Seminar notes: a minibinder against GMP synthase

Our target is GMP synthase [glutamine-hydrolyzing] from Micrococcales, in a sequence that may be only one domain of it, and our binder is a minibinder of 64 residues.

Target: MTTSEMPERTALAFRHVHFEDLGIIEPLLRERGYRVEYVDLGVEAIDIERVDDADLMIVLGGPIGVNDTDEYPFLHASKEAVAHRVRSARPLLGVCLGAQLIAEALGGQVRPTGAVEIGYAPLDLTTHGLDSPLRALEGMPVLHWHGDAFTIPVGTRRLASTPGFPNQAFSTDTVLALQFHLEADHRAIGNWLIGHAHELHHNGIDPRIIREDARAYGPELERAARSVIATWLESVEPATPAA

Starting design: MSKEEIEKLEKLSEEFFSKAKRFVYSLRKQFKDNEEIGMMLFNLDDFIHEVEDFFDKIFRKLKK

A model of the two together, with the target as the first chain:
Amino acid sequence: MTTSEMPERTALAFRHVHFEDLGIIEPLLRERGYRVEYVDLGVEAIDIERVDDADLMIVLGGPIGVNDTDEYPFLHASKEAVAHRVRSARPLLGVCLGAQLIAEALGGQVRPTGAVEIGYAPLDLTTHGLDSPLRALEGMPVLHWHGDAFTIPVGTRRLASTPGFPNQAFSTDTVLALQFHLEADHRAIGNWLIGHAHELHHNGIDPRIIREDARAYGPELERAARSVIATWLESVEPATPAA
Amino acid sequence: MSKEEIEKLEKLSEEFFSKAKRFVYSLRKQFKDNEEIGMMLFNLDDFIHEVEDFFDKIFRKLKK
């Protein structure tokens, strides 16, 4: 099979903070033949032609808010690029801040809640969530790290909730948007604990608890997360791998 | 209840919640500059989705 004529797939990831990268998703993408490229937002300009050329676009998390455009003007270009990708109906994955940007692009609203959700906790899957790749996460504590919430855009499918934040995930035929950090590599949780240390202290959250939970839940969660992402990728990739 | 009757009710539910969500969306746009009303409408949107999921669970059980 396969010759040098087989087209290479490109995955383009928008990154806000170096340690909130693709995590456990990156090796999965490379195993599936994706060339992984990052755009470091706030440092690099967005090239819309690269967005159009990407077979998969990912928007990652970060410690800024969707509405912080005055303080972080690059967010104007980010929002334009996300809206462009949404209109093209091509594969798009959003995590945390990235999910919130996608929600806004689809007509949803993003607001701070006055609360935070940080640490490992399970999801309550909706009926659509049970019929989606997220089924693999049933009963599994996942990593949460957010304070803002989004509304579910009209015409999209709500997939998951938690008691404090009813909107944890939504999808379209080509979009998967996750408020929680399915990508986080539990082996690298230390980077998160350092990078968000002031937030943890401000909210009275003990980093030792998160470290222990990453050790306890991380290995099985990684296996489930890889299943989620692999299943989702199969549903959005062009049906040409046999060609 | 027959499978056809369940599917009919499910379709009615989908139509009802689709209209409800679009109505709240329109209100959120109309009141985007009012913080208090905006918060109420944000919470109402959440509530509508929770009720929709409740009915989805009922239909899922009926189709088993």

Every structure and every effect I describe is computed, not measured: the effects rest on how a structure prediction model rates the interface.

The first round takes the starting design as the parent and makes R22K/K57E. With this pair installed, the binder is predicted to prove far inferior, so the parent stays. In the parent, R22 on helix 1 lightly touches the target's V154, and K57 on helix 2 lightly touches the target's T127. With the mutations, the model no longer places the binder reliably, so there are no new contacts to read. Losing two such light touches doesn't explain so large a fall, and the pair can't be split.

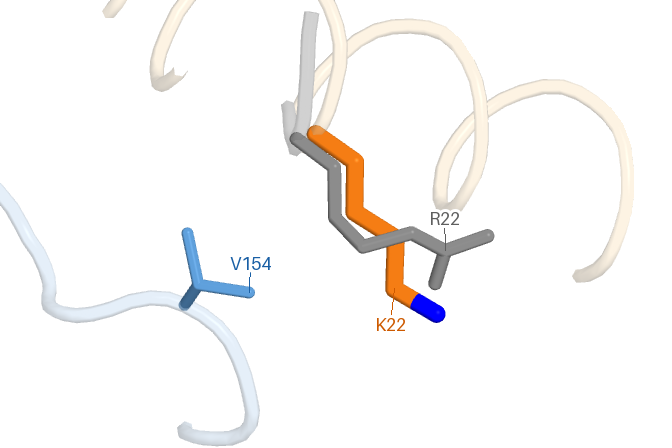
Close-up of R22K with the target's V154; the old side chain is gray, the new one orange and the target blue. Only one of the repeated predictions is pictured each time, with dashes for its possible hydrogen bonds; the text follows the consensus of the predictions, so the two can differ.

Next comes D53E/R60I, both on helix 2. Within the binder, this change is predicted to leave affinity for the target about the same, and the parent stays. D53 rests against the target's T126 and hydrogen-bonds to the backbone of T127. E53 keeps both and adds contact and a further hydrogen bond with T127. R60 leans on T127 and forms a salt bridge with the target's D131, while sitting near the like charge of R135. I60 keeps only T127. Perhaps what E53 gains offsets the lost salt bridge.

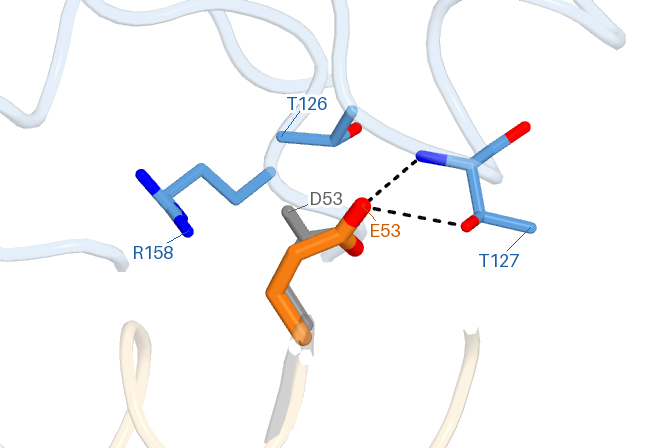
Close-up of D53E with the target's T126, T127 and R158.

The third round tries K21I/D45K on the same parent. The flag on predicted affinity reads down, and steeply, so nothing is carried forward. K21, on helix 1, only grazes the target's V154, while D45, on helix 2, lies against the target's T151. Neither new side chain can be assigned contacts, because the predicted placement is unreliable. D45K swaps an acid for a longer base, which may suit that spot poorly, but K21I changes charge too, and we can't separate them.

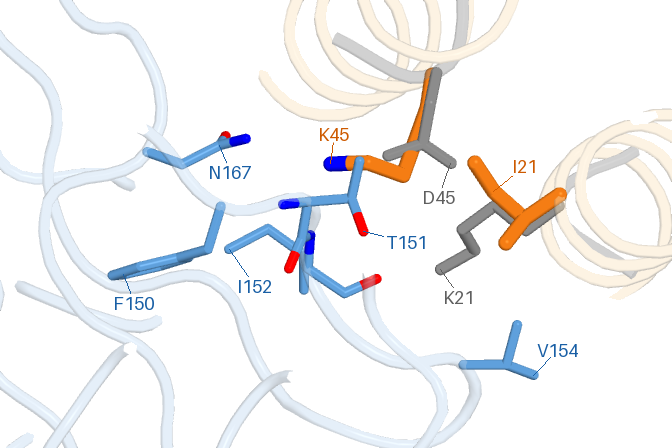
Close-up of K21I/D45K, laid onto the earlier design's pose, with the target's F150, T151, I152, V154 and N167.

Now D46N/E50D, again on helix 2. Provided both are present, the binder's hold on the target is predicted to tighten, and this design becomes the new parent. N46 keeps D46's contact with the target's P166 and its hydrogen bond to N167, and its backbone now hydrogen-bonds to the target's R158. E50 barely reached R158 and P166, whereas D50 forms a salt bridge with R158. D53 does the same, giving up its hydrogen bond to the backbone of T127. D56 trades its contact with T127 for a hydrogen bond to the target's H128. A likely reason for the gain is that acids suit R158's positive charge, though the two mutations are not tested apart.

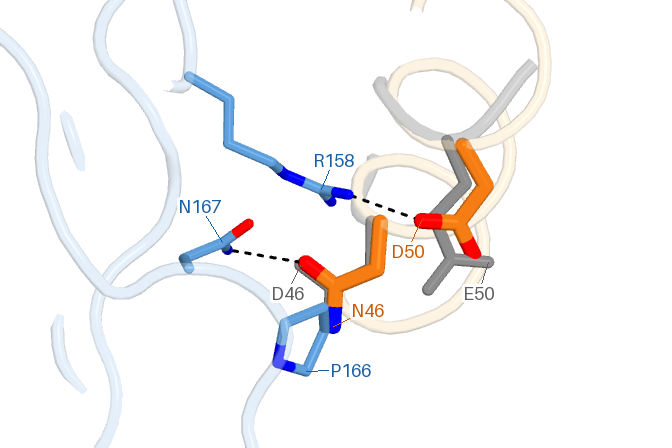
Close-up of D46N/E50D with the target's R158, P166 and N167.

On that new parent we make R28Q/G38Q. With them installed, the binder is predicted to prove roughly equivalent, so the parent is kept. R28, on helix 1, hydrogen-bonds to the target's Q109, and Q28 rests against that same residue instead. At the start of helix 2, G38 just touches the target's R111, and Q38 lightly touches both Q109 and R111. R28 has no salt bridge in the parent, which may be why an uncharged polar side chain serves about as well.

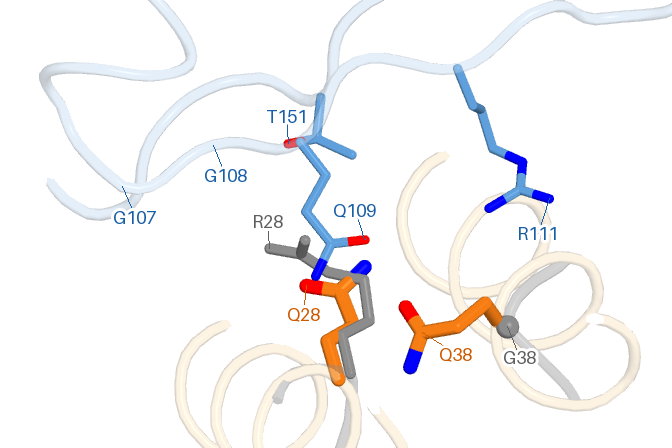
Close-up of R28Q/G38Q with the target's G107, G108, Q109, R111 and T151.

The next round is E14Q/D53P. Within the binder, this change is predicted to decrease affinity for the target by a large margin, and the parent stands. E14, on helix 1, makes only slight contact with the target's R157. D53, on helix 2, touches T126 and pairs with R158. In the variant, neither position has a trustworthy placement. Proline fits poorly inside a helix, so D53P may well disturb the binder's own shape, but E14Q came along with it.

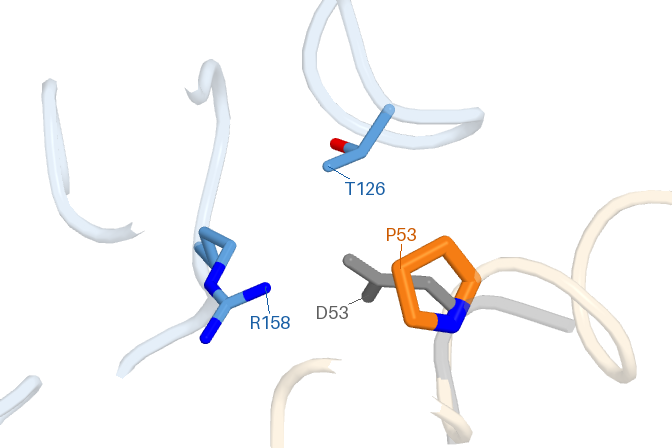
Close-up of D53P, laid onto the earlier design's pose, with the target's T126 and R158.

We go on to R22Q/D45A. The predicted affinity flag is down, again by a lot, and the parent is unchanged. R22 now rests firmly against the target's V154, and Q22 only brushes it. D45 lies against T151, and A45 only brushes that. Further along helix 2, N46 loses its backbone hydrogen bond to R158, and H49 loses its contact with R158. Both new side chains are smaller than the old ones, which probably explains the thinner contact, but the two effects are not separated.

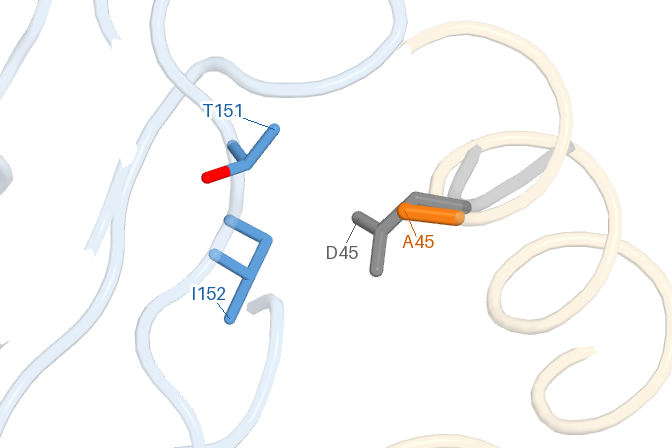
Close-up of D45A with the target's T151 and I152.

Position 22 comes up again in R22D/E35I. Provided this pair is present, the binder's hold on the target is predicted to loosen greatly, so we keep the parent. D22 barely touches V154. E35, near the start of helix 2, has a salt bridge with the target's R111, and I35 merely grazes that arginine. A bulky, greasy isoleucine is probably poor company for a charged side chain, though R22D may account for some or all of the drop.

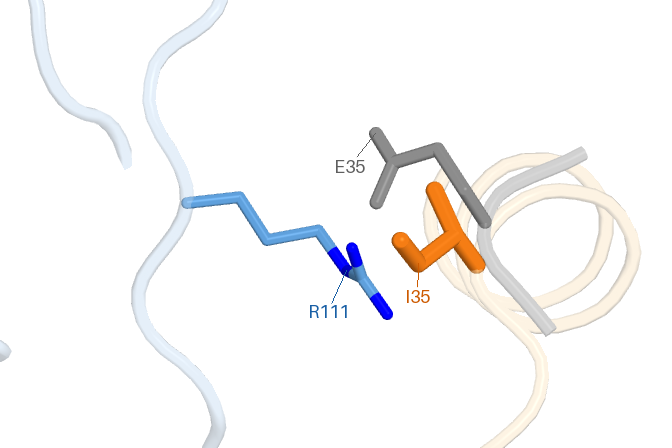
Close-up of E35I with the target's R111.

Then G38S/K57E, with K57E now on the newer parent. With both installed, the binder is predicted to prove about equivalent, and the parent remains. Where G38 offered R111 only a slight touch, S38 hydrogen-bonds to both Q109 and R111. E57 touches T127 as lightly as K57 did. Nearby, R60 loses its salt bridge with D131. The new polar contacts at 38 may balance that loss. K57E was also in the pair that fell badly on the first parent, so its own effect stays unclear.

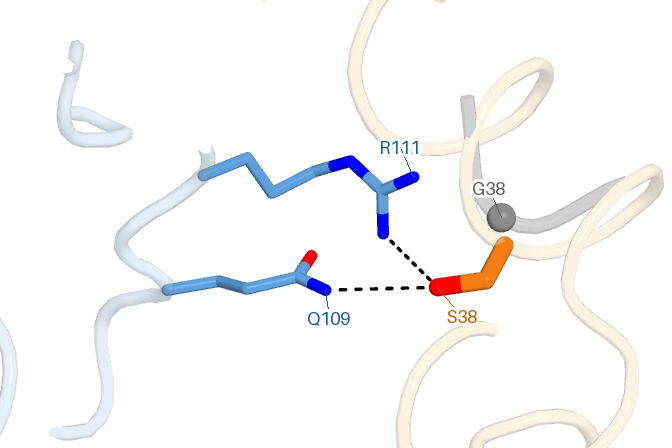
Close-up of G38S with the target's Q109 and R111.

The following round removes two acids from helix 2 with D53T/D56N. Within the binder, the change is predicted to decrease affinity for the target greatly, and the parent stays. D53 had touched T126 and formed a salt bridge with R158, and D56 had hydrogen-bonded to H128. The model gives no dependable placement for the variant. Threonine can't offer R158 a negative charge, which is a plausible part of the cost, but D56N is tangled up in the result.

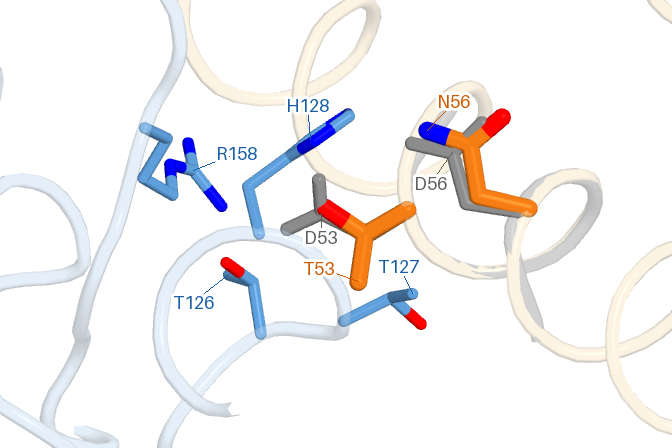
Close-up of D53T/D56N, laid onto the earlier design's pose, with the target's T126, T127, H128 and R158.

Here E35I returns, paired with R60G. The flag for predicted affinity reads far down, and the parent holds its place. I35 again only skims R111. R60 had rested on T127 and paired with D131, and G60 has no lasting contact with the target. E52 and D56 pick up salt bridges with the target's R157, evidently without making good the loss. Glycine has no side chain to reach across with, a likely part of the problem, though E35I is there as well.

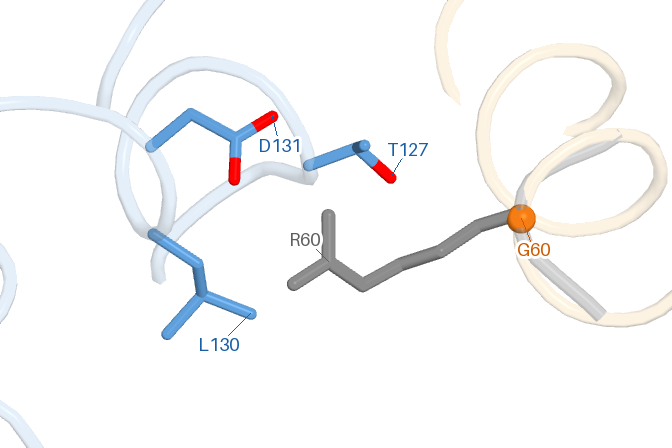
Close-up of R60G with the target's T127, L130 and D131.

We turn to N46L/D56Y. Provided these are present, the binder's hold on the target is predicted to loosen by a wide margin, leaving the parent as it was. L46 still lies against P166 but loses the hydrogen bond to N167 and the backbone one to R158. Y56 swaps the hydrogen bond to H128 for contact with T127 and H128. D53 gains a hydrogen bond to the backbone of T127 but drops its salt bridge with R158. Leucine's side chain can't hydrogen-bond, so N167 probably goes unsatisfied, but D56Y may matter as much.

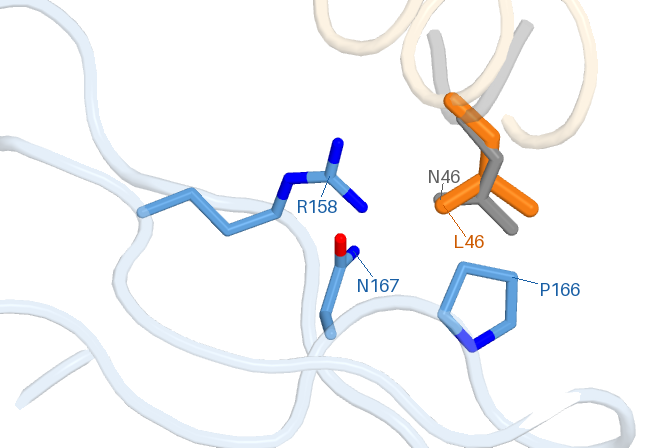
Close-up of N46L with the target's R158, P166 and N167.

Next up is G38S/M39V, two neighbors on helix 2. With these installed, the binder is predicted to prove superior, and it becomes the new parent. S38 makes light contact with Q109 and R111, where G38 touched only R111. M39 had rested against R111, and V39 hardly reaches it. So the contacts, if anything, thin out at 39, and they don't explain the gain. G38S came out level when paired with K57E, but M39V has no test without it.

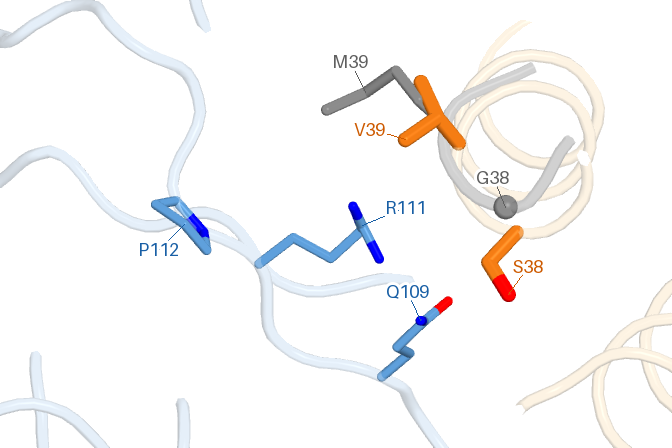
Close-up of G38S/M39V with the target's Q109, R111 and P112.

From this parent we try D50N/K57M. Within the binder, the change is predicted to decrease affinity for the target greatly, and we stay with the parent. D50 holds a salt bridge with R158, while K57 makes only passing contact with T127. With the mutations, the binder's position on the target is too uncertain to read. N50 has no charge to give R158, which may well hurt, although K57M could contribute.

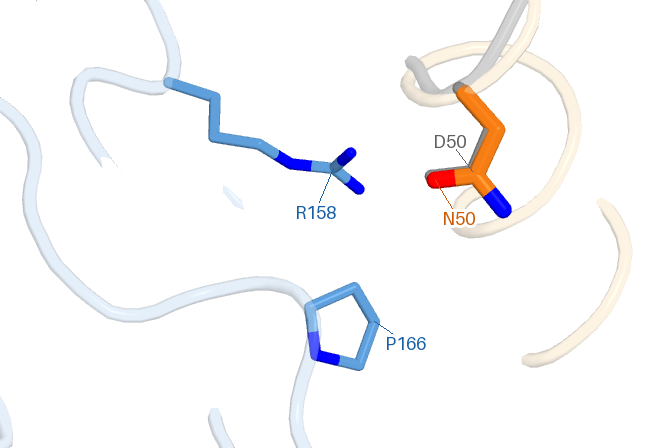
Close-up of D50N, laid onto the earlier design's pose, with the target's R158 and P166.

D50N comes back with a different partner in D50N/D53E. Its predicted affinity flag is down, plainly but less steeply than in the round before, and the parent is retained. N50 still hydrogen-bonds to R158. E53 gains contact and hydrogen bonds with T127, including one to its backbone, but no longer pairs with R158. N46's backbone hydrogen bond and H49's contact with R158 both go, and D56 trades H128 for T127. The simplest inference is that R158 has lost its charged partners.

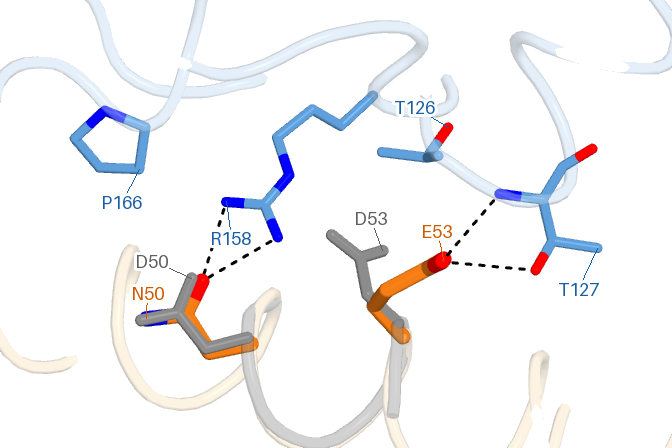
Close-up of D50N/D53E with the target's T126, T127, R158 and P166.

The next pair is V39L/D56N. Provided it is present, the hold on the target is predicted to loosen, a plain loss, and the parent stays. L39 rests against R111, which V39 barely touched. N56 lies against T127 and gives up D56's hydrogen bond to H128, and N46 loses its backbone hydrogen bond to R158. Those lost polar contacts may outweigh the extra contact at 39, but the two mutations aren't separated.

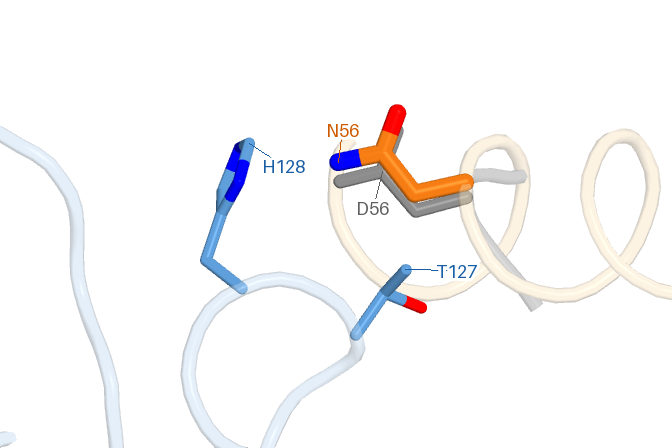
Close-up of D56N with the target's T127 and H128.

Then S38Q/F42D. With these installed, the binder is predicted to prove inferior, again plainly, so the parent is kept. F42, on helix 2, lies against five target residues: Q109, R111, A149, F150 and T151. D42 keeps only R111 and T151, adding a salt bridge with R111. Y25 loses G107, D45 loses T151, and R28 now touches Q109 but sits near R111's like charge. Q38 just touches R111. One salt bridge probably can't replace the broad contact of an aromatic ring, though S38Q is also in play.

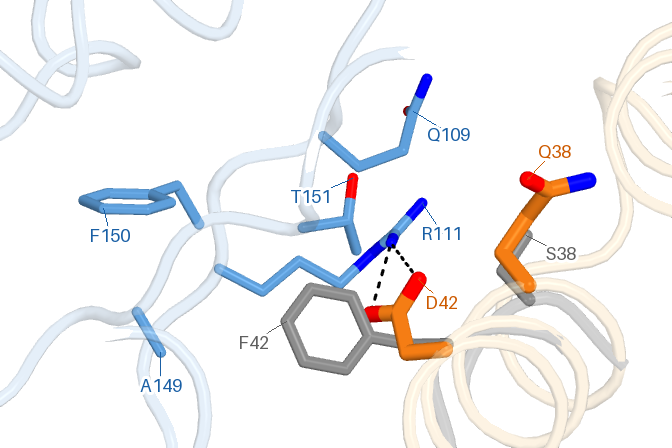
Close-up of S38Q/F42D with the target's Q109, R111, A149, F150 and T151.

And now E35A/R60Y. Within the binder, this change is predicted to leave affinity for the target about the same, so the parent is not replaced. A35 has no steady contact, so the salt bridge with R111 is gone. Y60 keeps T127 but loses L130 and the salt bridge with D131. V39 now rests against R111, and D56 against T127. R60 also sat near the like charge of R135, and relief from that may offset part of what is lost.

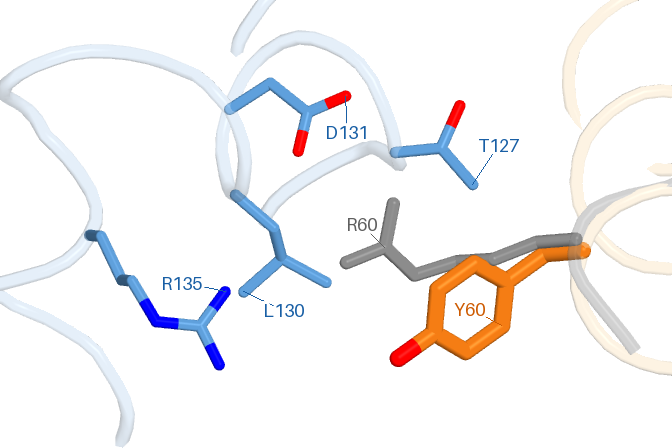
Close-up of R60Y with the target's T127, L130, D131 and R135.

That closes the rounds, and the best design is the standing parent: the starting design plus D46N/E50D and G38S/M39V. It is predicted to be far better than the start.

Final design: MSKEEIEKLEKLSEEFFSKAKRFVYSLRKQFKDNEEISVMLFNLDNFIHDVEDFFDKIFRKLKK

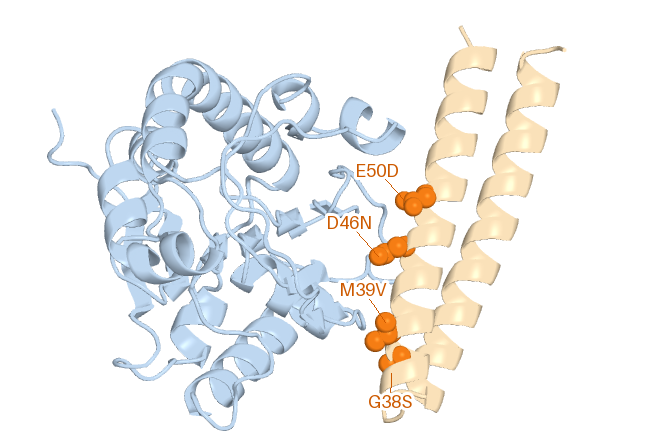
The whole final complex, with the target pale blue, the binder pale orange and the side chains that differ from the start shown as orange spheres.

So what does this target want? The predictions favor acids facing R158: aspartate at 50 and 53. Both rounds with D50N lose, and proline or threonine at 53 goes with large losses. Glutamate at 53 holds level in one pair and loses beside D50N. Next door, 46 favors asparagine, polar enough for N167 and able to rest on P166, and leucine is best avoided.

At 42 they favor a large aromatic, phenylalanine, spread over Q109 to T151. Keep aspartate at 45, against T151, and at 56, by H128. Keep arginine at 22, by V154, where even lysine appears in a losing pair. All of these replacements were tested in pairs, so treat them as cautions.

Position 60 needs a side chain that can rest on T127. Arginine, isoleucine and tyrosine all pass, while glycine sits in a poor pair. At 35, glutamate pairs with R111 and alanine is tolerated, but isoleucine falls badly twice. Serine at 38 and valine at 39 come with a gain the contacts don't explain, and at 28 either arginine or glutamine will do. Position 57 is unsettled. Y25 and H49 touch the target but were never changed, so their worth is untested.